# Binding the ATP synthase epsilon chain

The target is the epsilon chain of ATP synthase from *Rhizobium johnstonii*, a small subunit of the enzyme's central stalk. Its binding site spans several strands, nearby loops and an adjoining helical region.

Target sequence: MADNFNFELVSPERLLLSEMVTEVVIPATEGEMTVMANHAPTMTTIKPGVVSVRSASGKKQDYVVFGGFADILPTGCTLLAESAVPVEELQKDELTRRIEAARQELEHAELHEHKSKLEHFIMEMTHLRGVVEQD

Starting binder, a helical miniprotein of 92 residues: SRDLRELVREVIEQAAEAFEEAAESSEDGDEERIREAFKIVIRIIERMLEEIEKSGLSEEEKRELKALLFRGFKEMIQRFRMRQAERERERE

Here is the predicted structure of the unmutated complex.
């Protein structure tokens, strides 16, 4: 019943997904977006969060992403992620390690804009850790 | 306009060169250095999107420039992944 569109989830390390899907939920910077076929053209940055995908076969898959950029068209959507991993493959302490690395970078940042972006990133990663690690 | 379009192309080329240089200078494809290089690419994309949005261009022209920017970086990532696959094959 639902129309299909092409979805690609790509990172420098691997091609995670390239298939026909019915729905993708992405953690866009201005808020969660649900993408379906015939979505109006838009481009957005991606904050750390969970990408939820429903394939044309009805299979559901969730991926953790750590930032990126999405191009959304009526016929397809491509998400370029800094890093992406299936939720079930997320290693213990991965989020904690990334948060600590960002805090160390913050200690050496000199520009106000750079400090502000790092503080925001740390806040978003801490929230993501709370969401993913609740069980 | 013509000047902003040319700037977008130059930024893509310079970012691609810097990304490949950073990724190759790392020992044995250090994942952390690759991630840091990609963070720089993302920041460049964000800055260019802001410049395009603040321009006096039509919405159609803005959309074209954003698409050009996105395609350039998508191609950069795909080329990098093909090189990594090639290197792994050569290590046999």
């Amino acid at each position: 019943m639902a129309d299909n569109f092409n979805f690609e989830l790509v990172s420098p390390e691997r091609l995670l997904l390239s298939e026909m899907v019915t729905e993708v939920v992405i953690p866009a910077t201005e808020g969660e977006m649900t993408v379906m076929a015939n979505h109006a053209p838009t481009m957005t940055t991606i904050k750390p969060g969970v990408v939820s995908v429903r394939s044309a076969s009805g299979k559901k898959q969730d991926y953790v992403v750590f930032g990126g950029f999405a191009d959304i068209l009526p016929t397809g959507c491509t998400l370029l992620a800094e890093s992406a991993v299936p939720v079930e493959e997320l290693q213990k302490d991965e989020l904690t390690r990334r948060i600590e690395a960002a805090r160390q970078e913050l200690e050496h940042a000199e520009l106000h804009e750079h400090k502000s972006k790092l503080e925001h990133f740390i806040m978003e990663m801490t929230h993501l850790r709370g969401v993913v690690e609740q069980d | 306009s013509r000047d902003l379009r040319e700037l977008v192309r130059e930024v893509i080329e310079q970012a691609a060169e810097a990304f490949e240089e950073a990724a190759e200078s790392s020992e044995d494809g250090d994942e952390e250095r690759i991630r840091e290089a990609f963070k720089i690419v993302i920041r460049i994309i964000e800055r260019m999107l802001e410049e395009i949005e603040k321009s006096g261009l039509s919405e159609e022209e803005k959309r074209e420039l954003k698409a050009l920017l996105f395609r350039g970086f998508k191609e950069m990532i795909q080329r990098f992944r093909m090189r990594q696959a090639e290197r792994e094959r050569e290590r046999e």

All structures and effects of edits here are computed predictions, not measurements. Every edit is in the binder, and each design is compared with its parent, the best design so far.

## The face of binder helix 2

The edit p.Lys39Ile is predicted to diminish binding. In the parent, Lys39 rests against the target's Glu82. Isoleucine is shorter and has no charge to complement that acidic neighbour, but the variant cannot be placed reliably on the target, so the cause is uncertain.

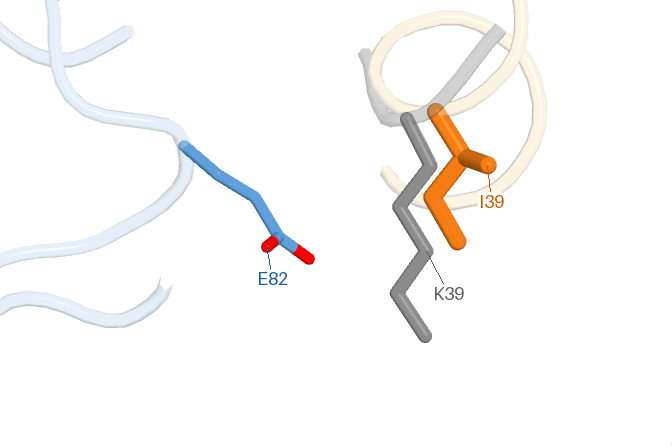
The p.Lys39Ile variant is overlaid on the parent's pose near target Glu82, with the old side chain gray, the new one orange and target residues blue. Only one of the repeated predictions is pictured each time, with dashes for its possible hydrogen bonds; a bond that most other predictions lack is treated as absent in the text.

With p.Glu46Gln, the design scores below the parent. Glu46 lies against target Thr45 and forms a salt bridge with target Lys117. Glutamine keeps the shape but removes the charge, which may matter in this parent, although again no dependable pose emerges.

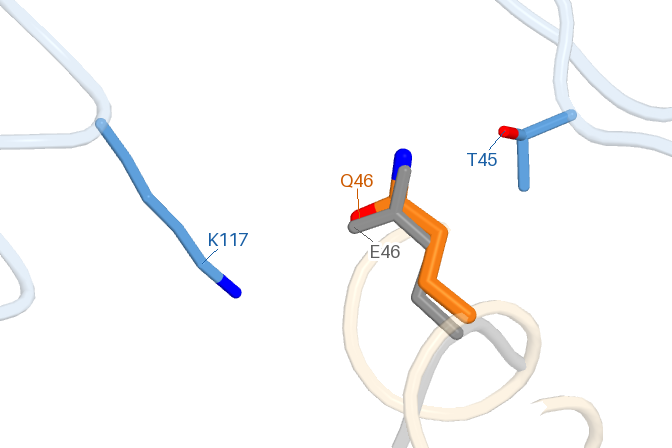
The p.Glu46Gln variant is superimposed on the parent's pose beside target Thr45 and Lys117.

The p.Ile42Asn design is predicted to bind better and becomes the parent. Ile42 sits against target Gly68, whereas Asn42 contacts target Phe69. Glycine leaves its backbone exposed, so a small polar amide may suit this spot better than a branched hydrocarbon.

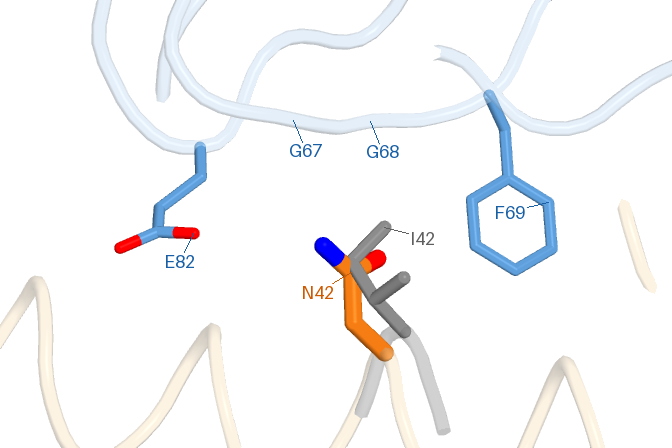
Here p.Ile42Asn is shown with target Gly67, Gly68, Phe69 and Glu82.

## Helices 2 and 3 around target Phe69

Together, p.Arg35Gln/p.Phe73Tyr are predicted to boost binding, and both carry forward. On helix 2, Arg35 sits near the like-charged target Arg98, while Gln35 instead hydrogen-bonds to target Glu13. On helix 3, Phe73 only grazes target Leu80, while Tyr73 packs against both it and target Phe69.

Elsewhere, binder Asn42 reaches target Glu82, and binder Glu50 pairs with target Lys117 while approaching the like-charged Glu113. Less repulsion at 35 and fuller packing at 73 could each help, but their shares cannot be separated.

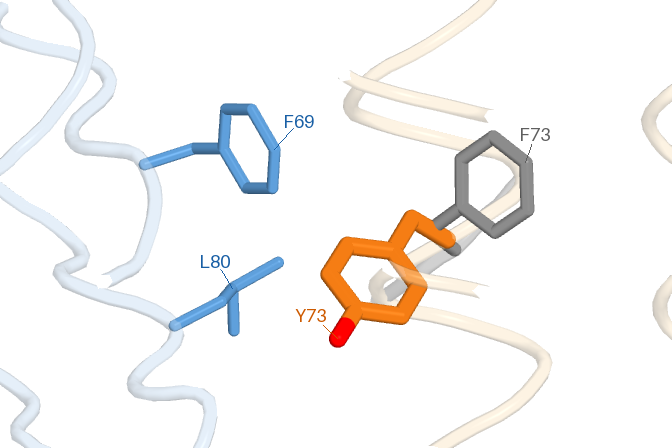
The edit p.Phe73Tyr appears beside target Phe69 and Leu80.

Next, p.Lys39Ile/p.Glu46Gln scores below the parent. Lys39, which now touches target Glu82 and forms a salt bridge with target Glu105, gives way to an isoleucine that hardly reaches Glu82. Position 46 contacts target Phe69 either way, and binder Gln35 loses its hydrogen bond to target Glu13. The lost polar contacts may explain the drop, though neither edit is isolated.

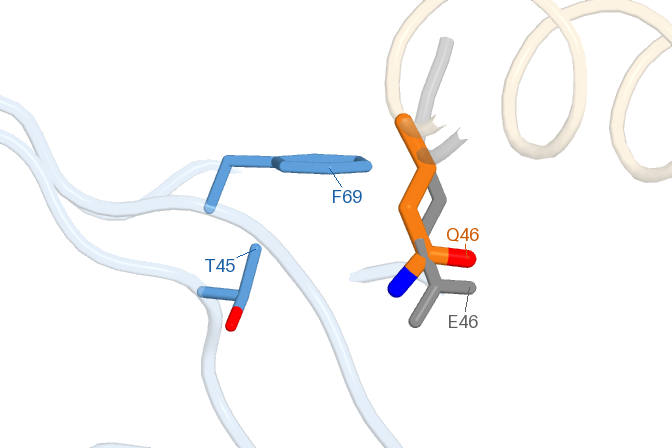
The edit p.Glu46Gln is drawn with target Thr45 and Phe69.

The pair p.Leu49Arg/p.Lys74Arg is predicted to bind far worse. Arg49 keeps leucine's contact with target Phe69 and adds target Thr45. Arg74 keeps lysine's contacts with target Glu8 and Leu80, including the Glu8 salt bridge, but loses Thr78. Binder Arg43 gains target His114, and binder Asn42 leaves Phe69. Partly burying a charge at 49 could be costly, but the bulkier head group at 74 may also contribute.

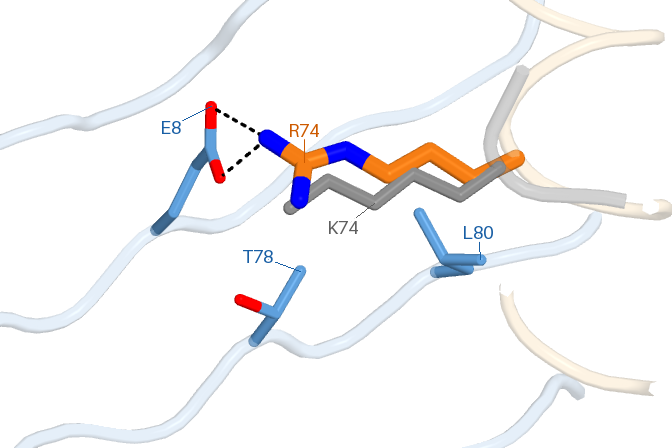
Target Glu8, Thr78 and Leu80 surround p.Lys74Arg.

Shortening an acid with p.Glu46Asp is predicted to diminish binding. Asp46 gains a salt bridge with target Lys117, but neither it nor binder Asn42 retains contact with target Phe69. The new ion pair apparently does not make up for the shorter reach.

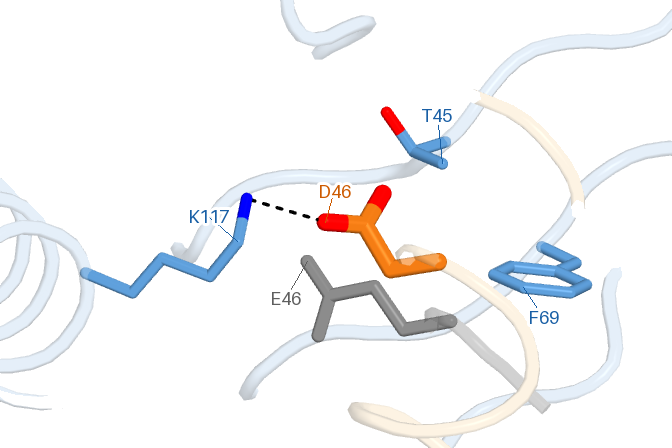
The edit p.Glu46Asp is shown with target Thr45, Phe69 and Lys117.

The p.Leu49Phe design scores above the parent and replaces it. Both side chains lie against target Phe69, so there is no new partner to explain the gain. The larger aromatic ring may simply cover this hydrophobic surface more fully.

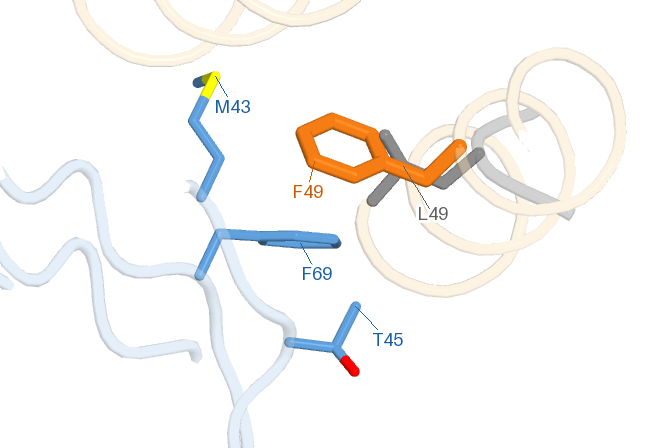
Here p.Leu49Phe sits near target Met43, Thr45 and Phe69.

## Helix 3 along the target's strands

For p.Lys66Glu/p.Phe80Pro, the design is predicted to bind far worse. In the parent, Lys66 leans on target Met43 and Phe80 on target Pro12, while the variant has no trustworthy pose. Proline lacks the backbone NH that a helix needs and may distort helix 3, but the charge reversal could also be responsible.

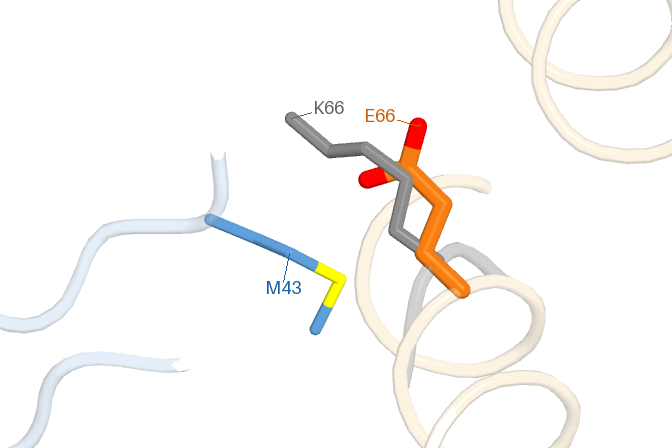
The edit p.Lys66Glu is pictured with target Met43.

With p.Tyr73Val, the design scores far below the parent. Tyrosine spans target Phe69 and Leu80, but valine reaches only Leu80, and binder Asn42 also loses target Glu82. The position seems to need a side chain large enough to bridge both hydrophobic residues.

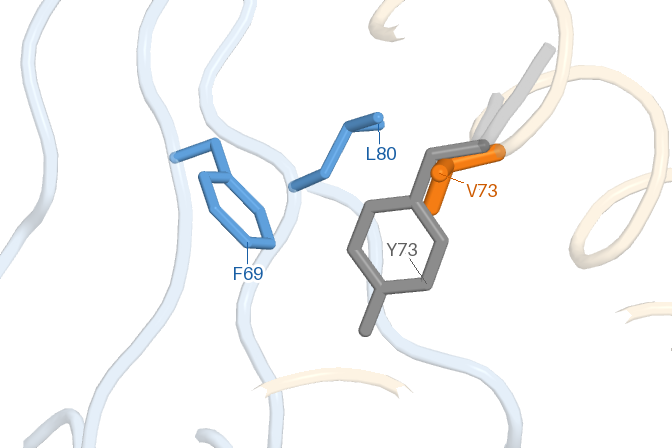
The edit p.Tyr73Val is shown against target Phe69 and Leu80.

Adding a ring through p.Ala67Phe is predicted to diminish binding. Ala67 just brushes target Met43, whereas Phe67 packs against it. The contacts do not explain the decline, which shows that extra hydrophobic contact need not be rewarded.

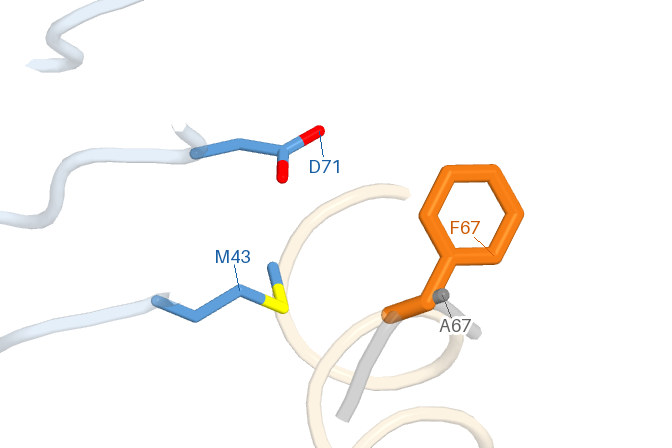
Target Met43 and Asp71 are drawn beside p.Ala67Phe.

The p.Tyr73Pro design scores far below the parent. Proline retains target Phe69 but loses Leu80. The losses spread to both helices, as binder Arg43, Phe49 and Phe70 part from target Glu105, Phe69 and Thr78, respectively. Like valine, proline fails to span the patch, and it probably disturbs the helix too.

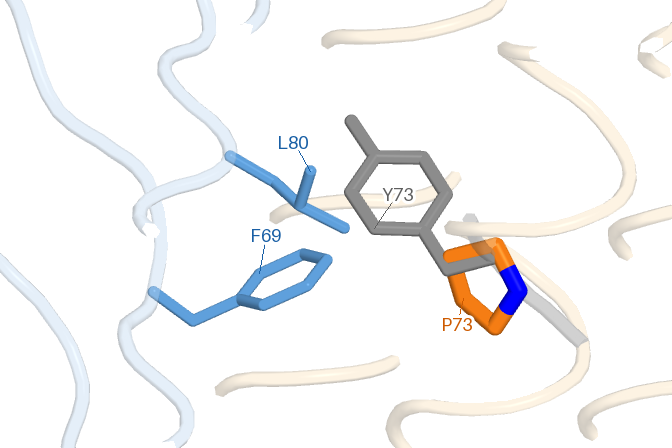
Here p.Tyr73Pro appears with target Phe69 and Leu80.

## The flanks of the hydrophobic patch

On the current parent, p.Glu46Gln is predicted to boost binding and is kept. Gln46 contacts target Phe69 just as glutamate does, while binder Phe49 gains target Thr44 and binder Asn42 leaves Phe69.

This edit scores below the starting design when made there, so context matters. Glu46 then pairs with target Lys117, a role since taken up by binder Glu50. That may free position 46 to be neutral while keeping its length.

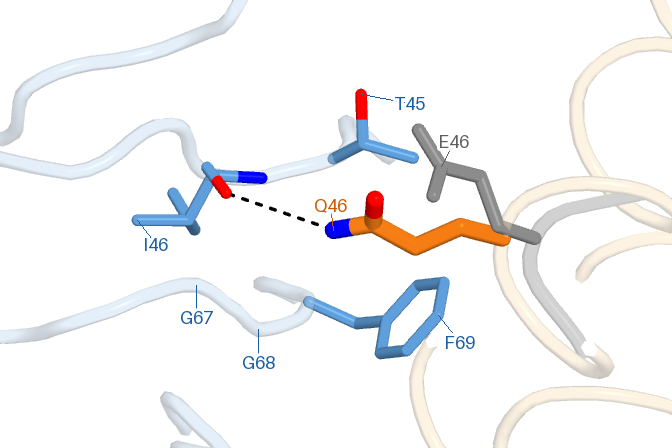
The edit p.Glu46Gln is shown among target Thr45, Ile46, Gly67, Gly68 and Phe69.

Binding is predicted to be far worse with p.Phe80Val. Valine still touches target Pro12, but binder Lys39 loses its salt bridge with target Glu105. An aromatic face can cover a proline ring more broadly than valine can, and valine is less suited to helices, so either effect might loosen the complex.

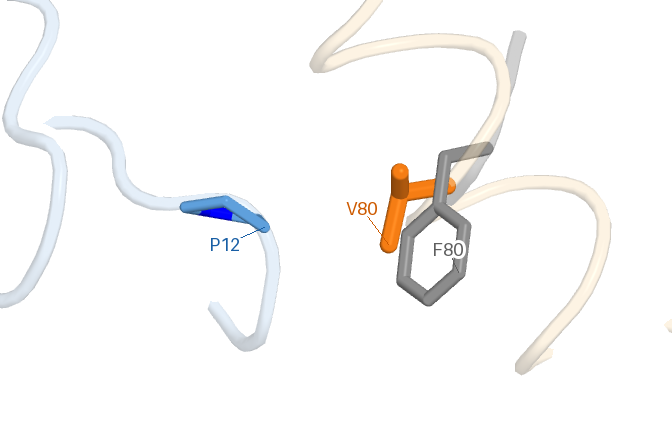
The edit p.Phe80Val faces target Pro12.

The combination p.Asp3Glu/p.Lys39Ile scores above the parent, and both edits carry forward. Position 3, on helix 1, has no lasting target contact in either form. Ile39 keeps target Glu82 but gives up the Glu105 salt bridge. Meanwhile, binder Gln46 gains target Thr45 and a hydrogen bond to the backbone of target Gly68, and binder Leu69 meets target Phe69.

Closer seating in the middle may outweigh the lost ion pair. Neither edit is isolated here, and the earlier Ile39 designs argue against a general preference for isoleucine.

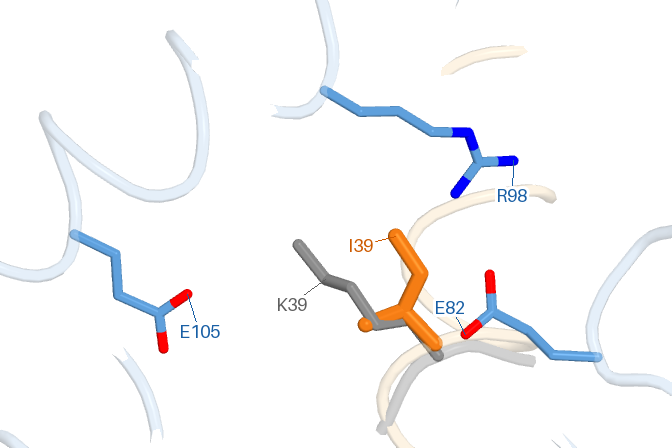
The edit p.Lys39Ile is drawn with target Glu82, Arg98 and Glu105.

On helix 3, p.Arg63Tyr is predicted to diminish binding. Arg63 scarcely meets target Met43, whereas tyrosine packs against target Pro41, Thr42 and Met43 and hydrogen-bonds to Asp71. Binder Asn42 regains target Phe69, but binder Phe19, Phe38 and Gln46 lose target Pro12, Glu13 and Thr45, respectively. A gain at one edge may be shifting the binder away from the other.

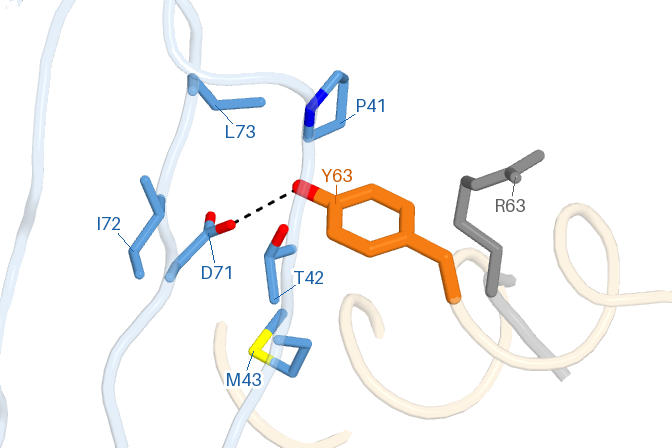
Here p.Arg63Tyr is shown with target Pro41, Thr42, Met43, Asp71, Ile72 and Leu73.

The p.Arg81Leu design scores far below the parent. Arg81 stretches across target Pro12, Arg14 and Leu15, while leucine reaches only Arg14. Binder Lys74 picks up target Thr78, but binder Phe19, Phe38 and Ile39 lose target Pro12, Glu13 and Glu82, respectively. Arginine's long side chain seems to serve as a packing surface that steadies this end.

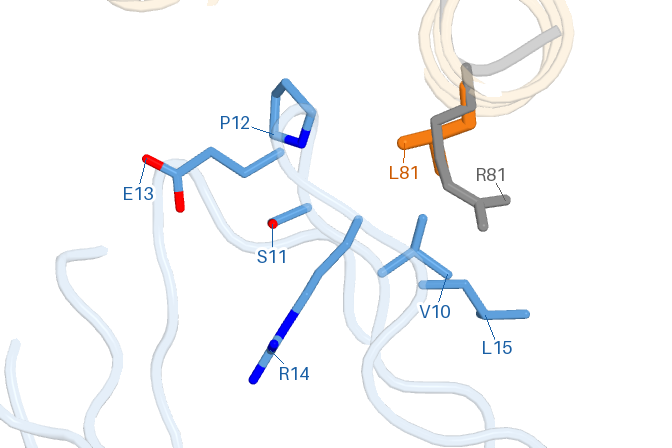
The edit p.Arg81Leu lies beside target Val10, Ser11, Pro12, Glu13, Arg14 and Leu15.

## The assembled interface

The best design overall carries p.Asp3Glu/p.Arg35Gln/p.Lys39Ile/p.Ile42Asn/p.Glu46Gln/p.Leu49Phe/p.Phe73Tyr. It scores far above the starting design, and its interface is predicted with confidence.

Final sequence: SRELRELVREVIEQAAEAFEEAAESSEDGDEERIQEAFIIVNRIIQRMFEEIEKSGLSEEEKRELKALLFRGYKEMIQRFRMRQAERERERE

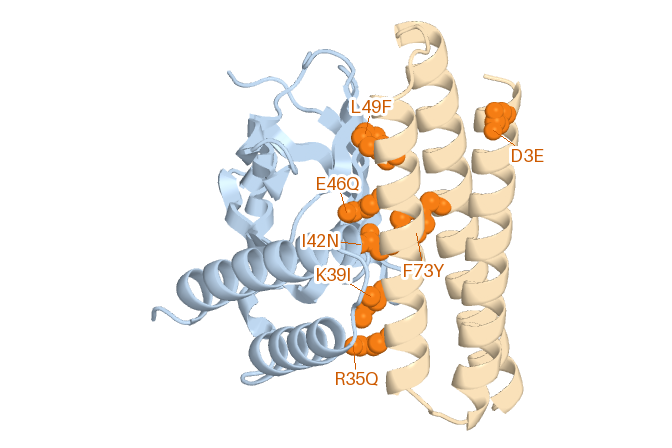
The whole final complex shows the target in pale blue and the binder in pale orange, with side chains that differ from the start as orange spheres.

## What this target wants

The predictions favor hydrophobic cover over target Met43, Phe69 and Leu80. Aromatic rings at binder positions 49, 70 and 73 supply it, supported by binder Ile45, Leu69 and Ile77. At the target's Pro12 loop, they favor a ring at binder position 80 and the long reach of arginine at 81.

Neutral amides at binder positions 42 and 46 suit the target's exposed backbone, with both hydrogen-bonding to Gly68 and Gln46 also to Ile46. Charges line the rim, where binder Arg43, Arg47, Glu50 and Lys74 pair with target Glu105, Glu113, Lys117 and Glu8, respectively.

The predictions disfavor proline in helix 3, shorter side chains at binder positions 46, 73, 80 and 81, and added rings at 63 or 67. Arginines at 49 and 74 are disfavored as a pair. Removing charge at 39 or 46 is favored only in some backgrounds, so those edits need judging against each new parent.